A minibinder against a bacterial VOC family protein

The starting design is a 71-residue minibinder that lays a helix and a strand against its target, a bacterial VOC family protein. The structures and every effect on binding described here are computed predictions, not laboratory measurements.

Target sequence: MLAEIMVVDFDPAVRWYGSFFGRPPDRRPMDGLVEWQLTDGGGLQLFRKADCRGGVNVTIAVDDVDAHLATLAERGISGETFDTPSGQLRLATLRDPEGNTITLAQGLQP

Starting design: SEEEERRRRKRRTLLIHAIEMLEEELETGERDPPNKFIAPGDGFIMEIRNADLSDEEIEEKIRELREMLKQ

Backbone model:
Amino acid sequence: MLAEIMVVDFDPAVRWYGSFFGRPPDRRPMDGLVEWQLTDGGGLQLFRKADCRGGVNVTIAVDDVDAHLATLAERGISGETFDTPSGQLRLATLRDPEGNTITLAQGLQP
Amino acid sequence: SEEEERRRRKRRTLLIHAIEMLEEELETGERDPPNKFIAPGDGFIMEIRNADLSDEEIEEKIRELREMLKQ
């Protein structure tokens, strides 16, 4: 299963997500389509599609939001953390070049 | 194992976030764009499309997610 993100400007998006994940795409099944494998059976897919700029959120569970932001900052990607009012989650929200929102989420309760 | 505990925590993290997001949408009346949730290493991917959902439909989704948390 893949989380699909449609982008208008494909090459800049591929570069941004390559920096975000810290590696080039794992697969390029066809022109205008690349994938990063994030699970045993799935991941994130970028797909070039005219008139489909922005408009989705992807939330990725991580073990340590602050550590991920520190790594991203070294790659020129910045974000801010926010703890939800319930005290259960720490979130970091990032924007890709197309206006899609990428959220890193950490559970604060064992 | 330690790996299994990490996978379970990530799945729970995503379920909790989805529930809190939907609860906020009920409270404000605003609807977020579609959201896709990924737990690396667990194989869990979930999508919520809530733009046209009534309050009752959102409440039902929350009940489903809470049931999933019991596992």

The binder's first strand pairs with the target strand running from Asn57 to Ala61, through backbone hydrogen bonds from binder residues Pro34, Lys36 and Ile38. Alongside, the binder's first helix stretches from Lys10, near the target's Val62, to Glu20, which hydrogen bonds to the target's Thr84, Ser86 and Gln88. Each trial edits the best design so far, called the baseline, and is compared with it.

The first trial is p.Leu14Phe, replacing a helix leucine that rests on the target's Ala61. The predicted binding call is a loss. The ring reaches target residues Thr59, Ile60 and Ala61, but the binder's Ile38 loses the target's Ile60, and its Gly41 loses a backbone hydrogen bond to the target's Leu38. The extra bulk may disturb neighboring contacts.

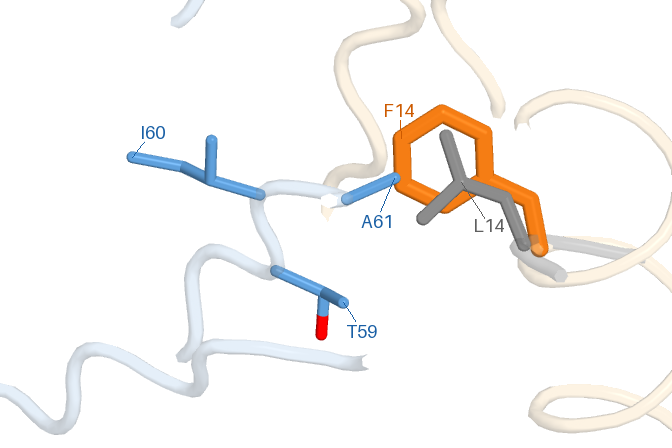
p.Leu14Phe with target Thr59, Ile60 and Ala61, showing the old side chain in gray, the new one in orange and target residues in blue. Throughout, dashed lines are the polar contacts of just the one model drawn; a bond that most other predictions lack is treated as absent in the text.

Next, p.Leu14Lys puts a charge in place of the same leucine over the target's Ala61. With it, the binder is predicted to grip worse. Lysine finds no lasting contact, and the bond from the binder's Gly41 again disappears. A flexible, charged side chain is probably a poor substitute for compact hydrophobic packing.

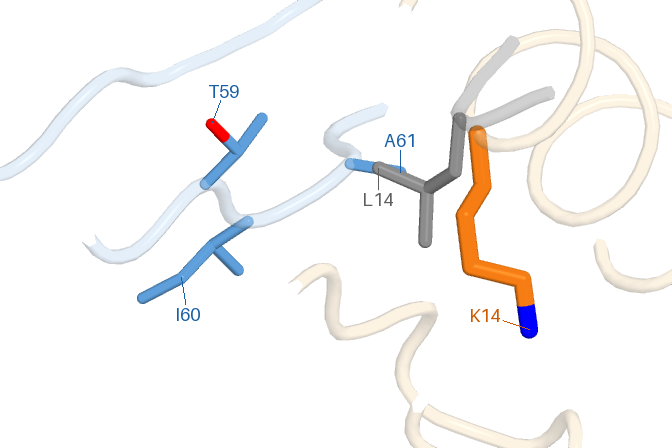
p.Leu14Lys with target Thr59, Ile60 and Ala61.

In the binder's first strand, p.Lys36Tyr replaces a lysine that touches the target's Ala3 and hydrogen bonds to the backbone of its Glu4. The computed call on binding is favorable. Tyrosine gives up the Glu4 bond but lies against the target's Ala3, Val56 and Val58, keeping the strand pairing. Covering this hydrophobic patch is the likely benefit, and the edit joins the baseline.

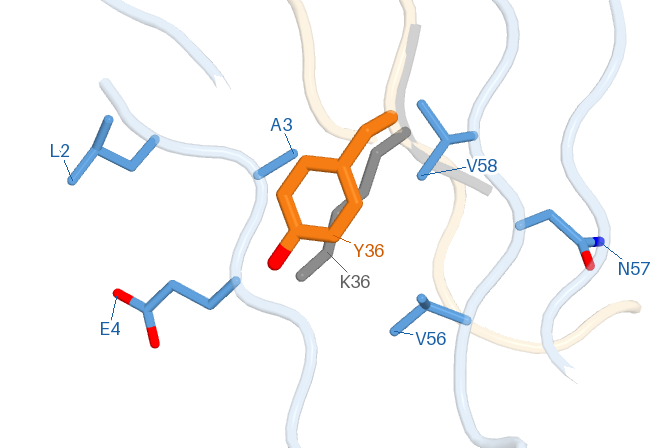
p.Lys36Tyr with target Ala3, Glu4, Val56 and Val58.

The edit p.Tyr36Arg replaces that tyrosine, now lying on the target's Ala3, Val56 and Val58. Swap it in and the model gives a weaker binder. Arginine behaves like the original lysine, bonding to the target's Glu4 backbone and leaving both valines. Together, these trials suggest that covering the valines is worth more than the hydrogen bond, so tyrosine stays.

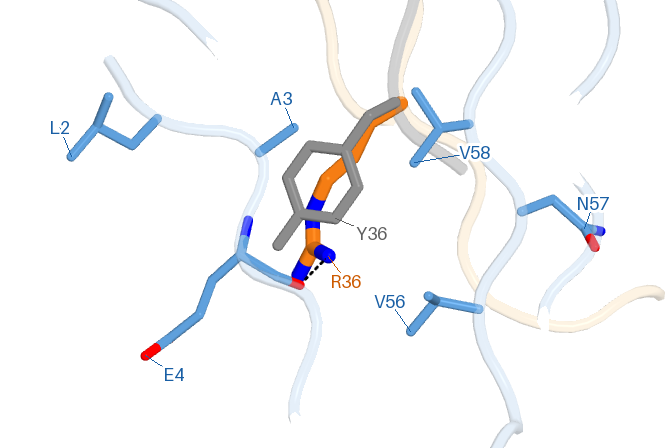
p.Tyr36Arg with target Ala3, Glu4, Val56 and Val58.

The following trial, p.Ala51Lys, alters a binder loop residue with no lasting target contact. The predicted binding call is no change. Lysine makes no steady contact either, and the position probably lies too far from the target to matter. Like any neutral edit here, it is not carried forward.

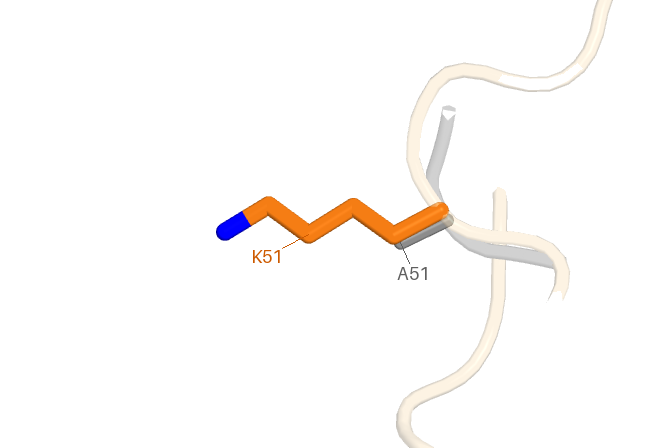
p.Ala51Lys, with no target residue close enough to be drawn.

Just before the binder's first strand, p.Pro34Trp replaces a proline whose backbone bonds to the target's Asn57. The binder is expected to grip about the same. Tryptophan keeps that bond and adds contact with the target's Val56. The position seems to contribute mainly through its backbone.

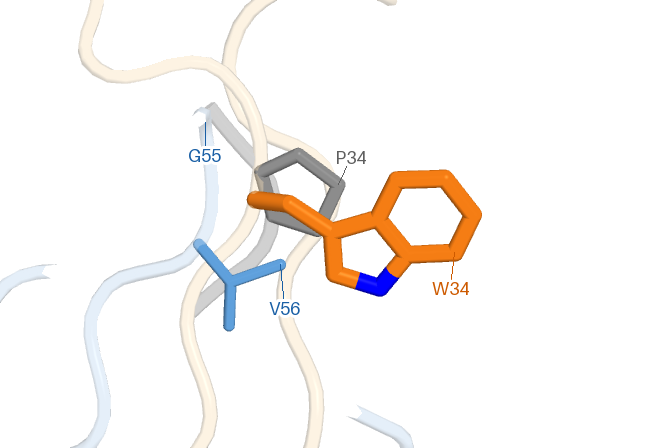
p.Pro34Trp with target Gly55 and Val56.

On the helix, p.Arg12Tyr replaces an arginine that has no steady partner on the target. The computed effect on binding is neutral. Tyrosine only grazes the target's Gln88, presumably burying too little surface to help.

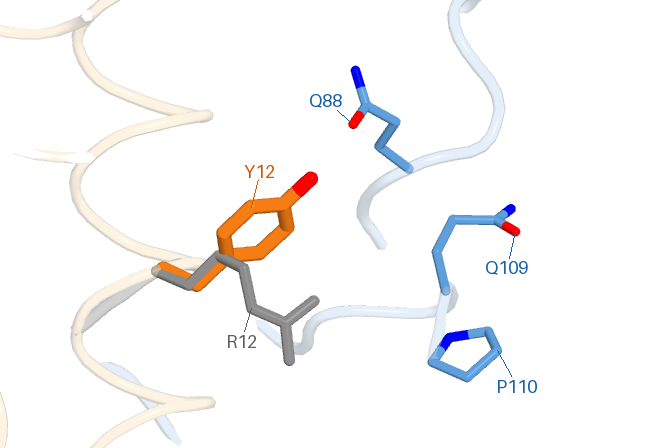
p.Arg12Tyr with target Gln88, Gln109 and Pro110.

In the binder's second strand, p.Phe44Arg replaces a phenylalanine that just brushes the target's Thr39. The predicted result is a weaker binder. Arginine brushes Thr39 too, so the contacts do not explain the loss. The phenylalanine may support the binder's own fold.

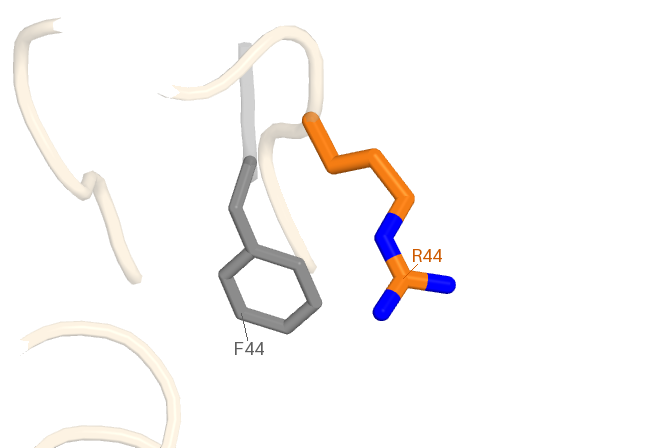
p.Phe44Arg, with no target residue close enough to be drawn.

One residue earlier, p.Gly43Thr adds a side chain to a binder loop in slight contact with the target's Thr39 and Asp40. The modelled binding call is no change. Threonine settles against Asp40, and the binder's Asp42 gains a backbone hydrogen bond to that same residue. These added contacts apparently bring no net benefit.

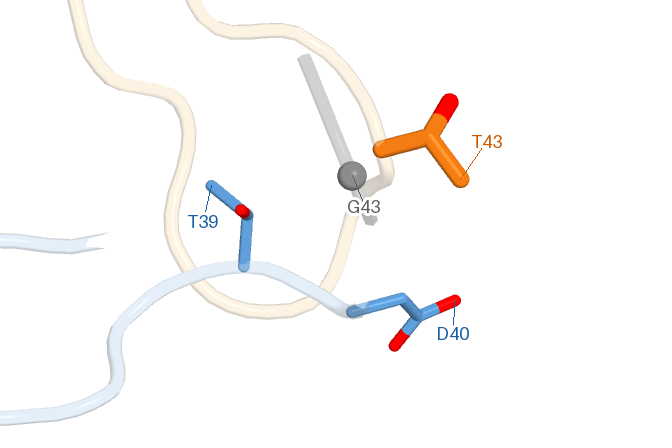
p.Gly43Thr with target Thr39 and Asp40.

The edit p.Ile16Gly removes a helix side chain that leans on the target's Gln88 and Leu89. The binder is predicted to grip worse. Glycine holds neither residue, and the binder's Glu20 loses its hydrogen bond to Gln88. Lost hydrophobic packing is the likely cause, perhaps compounded by glycine's tendency to destabilize helices.

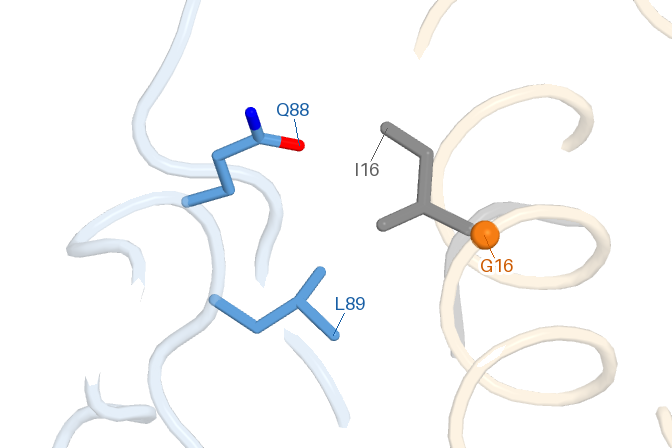
p.Ile16Gly with target Gln88 and Leu89.

In the loop leading into the binder's first strand, p.Pro33Thr replaces a proline resting on the target's Asn57. The computed call on binding is neutral. Threonine only skims the target's Gly55 and Asn57, while the binder's Pro34 picks up the target's Val56. The proline's own contact appears dispensable.

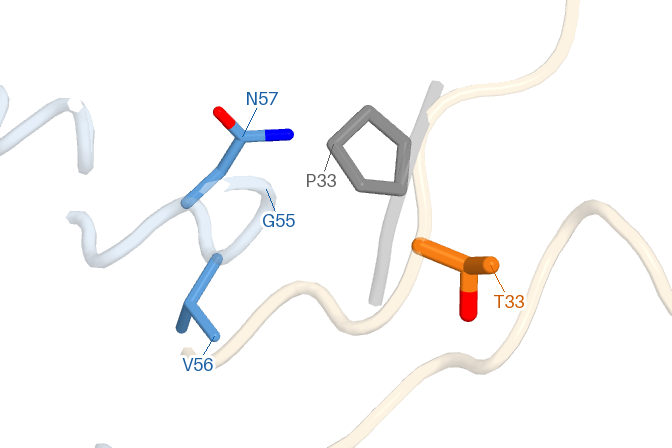
p.Pro33Thr with target Gly55, Val56 and Asn57.

Near the start of the helix, p.Arg6His replaces an arginine that forms a salt bridge with the target's Asp63 in the baseline. The design is predicted to bind about as well as before. Histidine hardly reaches Asp63, so the bridge seems to add little, as is common for ion pairs exposed to water.

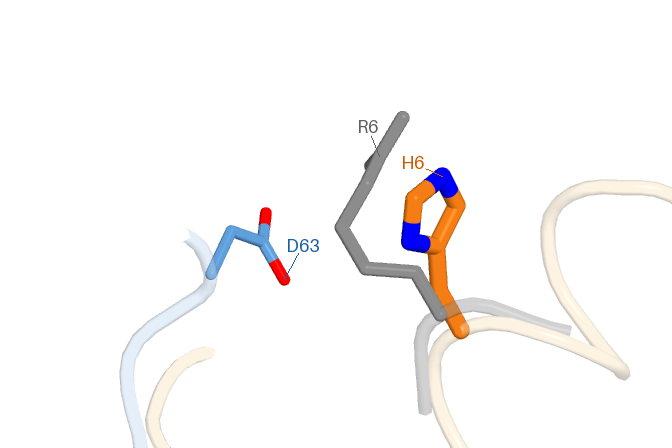
p.Arg6His with target Asp63.

In the binder's first strand, p.Ala39Tyr enlarges an alanine that lightly touches the target's Thr39 and Ala61. The predicted binding call is a large loss. Tyrosine makes the same faint contacts, and the interface offers no clear explanation. The ring may be hard to accommodate within the binder's fold.

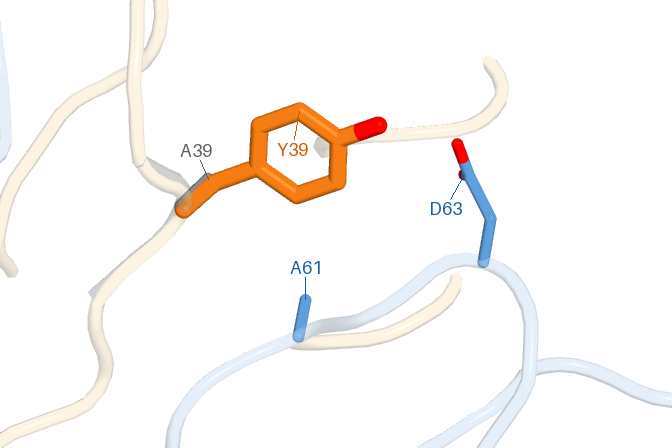
p.Ala39Tyr with target Ala61 and Asp63.

Back on the helix, p.Leu14Trp replaces the leucine, which in this baseline touches the target's Thr59 and Ala61. The binder is predicted to grip far worse. Tryptophan makes no lasting contact, and hydrogen bonds from the binder's Glu20 and Gly41 are lost. Alongside phenylalanine and lysine, this suggests a snug site suited to a medium-sized aliphatic side chain.

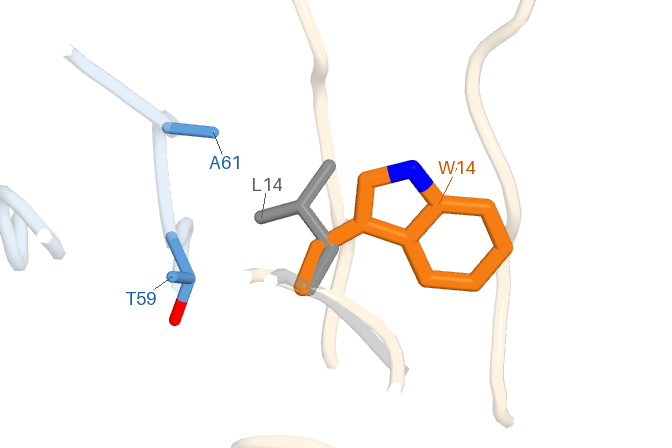
p.Leu14Trp with target Thr59 and Ala61.

The edit p.Pro33Gly returns to the loop proline lying against the target's Asn57. The computed effect on binding is favorable. Glycine itself makes little contact, but its neighbors engage: the binder's Asp32 hydrogen bonds to the target's Asn57, its Asn35 touches that residue, and its Pro34 meets the target's Val56. Threonine also brought the Val56 contact without a gain, so glycine's backbone freedom may help mainly by letting the loop settle around Asn57. The edit joins the baseline.

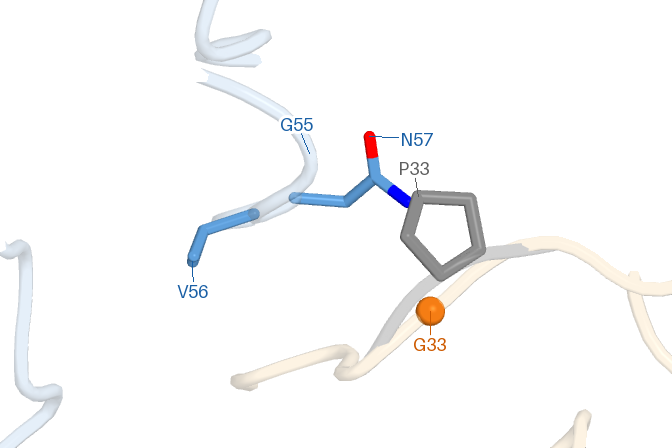
p.Pro33Gly with target Gly55, Val56 and Asn57.

Next, p.Ile16Gln puts a polar side chain in place of the helix isoleucine on the target's Gln88 and Leu89. The model gives a much weaker binder. Glutamine touches both residues and even hydrogen bonds to Gln88, but the binder's Glu20 loses its own bond there, and its Asp32 and Asn35 let go of the target's Asn57. As with glycine, the likely lesson is that this site needs hydrophobic bulk, which a new hydrogen bond does not replace.

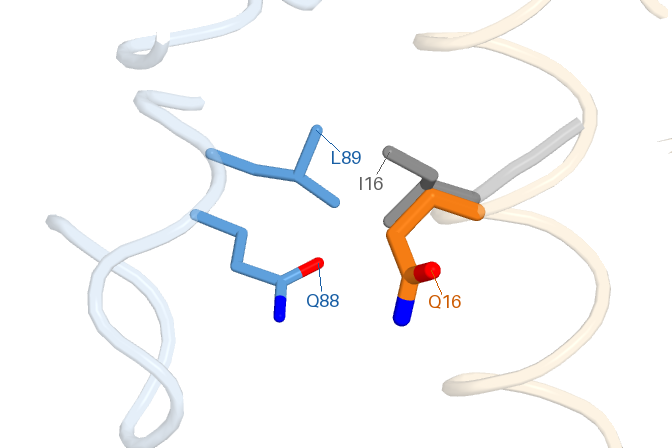
p.Ile16Gln with target Gln88 and Leu89.

The edit p.Pro34Ile replaces the loop proline that now touches the target's Val56 and bonds through its backbone to the target's Asn57. The predicted binding call is no change. Isoleucine keeps that bond and adds another to the target's Gly55 backbone, while the Val56 contact and the hydrogen bond from the binder's Asp32 are lost. As with tryptophan, side chain identity seems to matter little here.

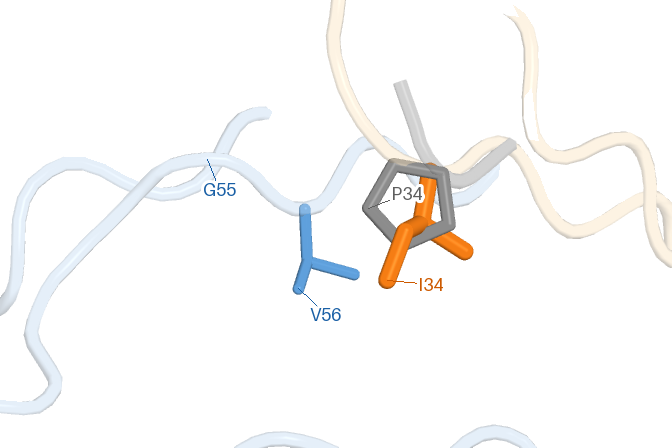
p.Pro34Ile with target Gly55 and Val56.

On the helix, p.Lys10Tyr replaces a lysine lying across the target's Ala61 and Val62. With it, the binder is predicted to grip better. Tyrosine keeps both contacts and extends to the target's Asp63, hydrogen bonding to its backbone and side chain, while the binder's Arg9 gains a salt bridge to that aspartate. A rigid ring with a hydroxyl tip probably suits this site, where a nonpolar surface ends in a polar edge. The edit is kept.

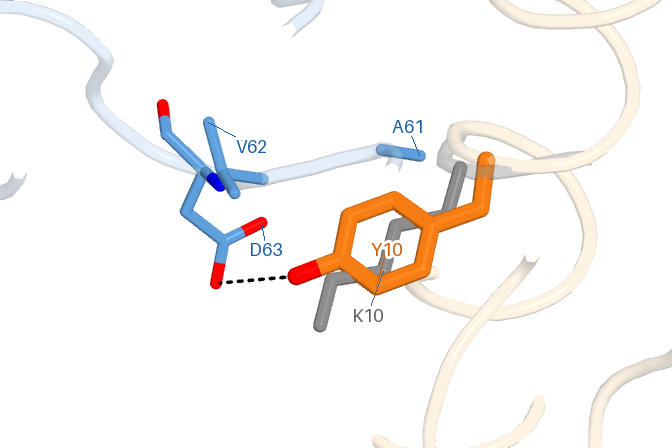
p.Lys10Tyr with target Ala61, Val62 and Asp63.

The best design overall is p.Lys10Tyr + p.Pro33Gly + p.Lys36Tyr. It is predicted to bind far better than the starting design, and its modelled interface is confident.

Final design: SEEEERRRRYRRTLLIHAIEMLEEELETGERDGPNYFIAPGDGFIMEIRNADLSDEEIEEKIRELREMLKQ

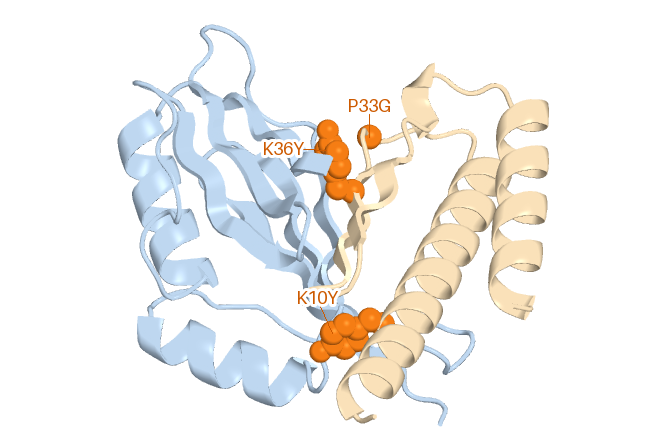
The whole final complex, with the target in pale blue, the binder in pale orange and the side chains that differ from the start as orange spheres.

For this target, the predictions favor a binder that pairs its backbone with the strand from Asn57 to Ala61 and covers the neighboring hydrophobic surface. They favor tyrosine at binder position 36, over the target's Ala3, Val56 and Val58, and at position 10, where it can both pack and bond to the target's Asp63. The helix does best with compact aliphatic residues, Leu14 over the target's Ala61 and Ile16 over its Gln88 and Leu89. Glycine is favored at binder position 33, apparently for its flexibility. The binder's Thr13, His17, Glu20, Phe37 and Ile38 also carry the modelled interface, though no trial tests them.

The predictions argue against large rings or lysine at binder position 14, glycine or glutamine at 16, and long basic side chains at 36. They also favor keeping the binder's Ala39 and Phe44, although neither makes much target contact. The substitutions tried at binder positions 6, 12, 34, 43 and 51 make little predicted difference, so an added contact alone is no reason to expect a better design.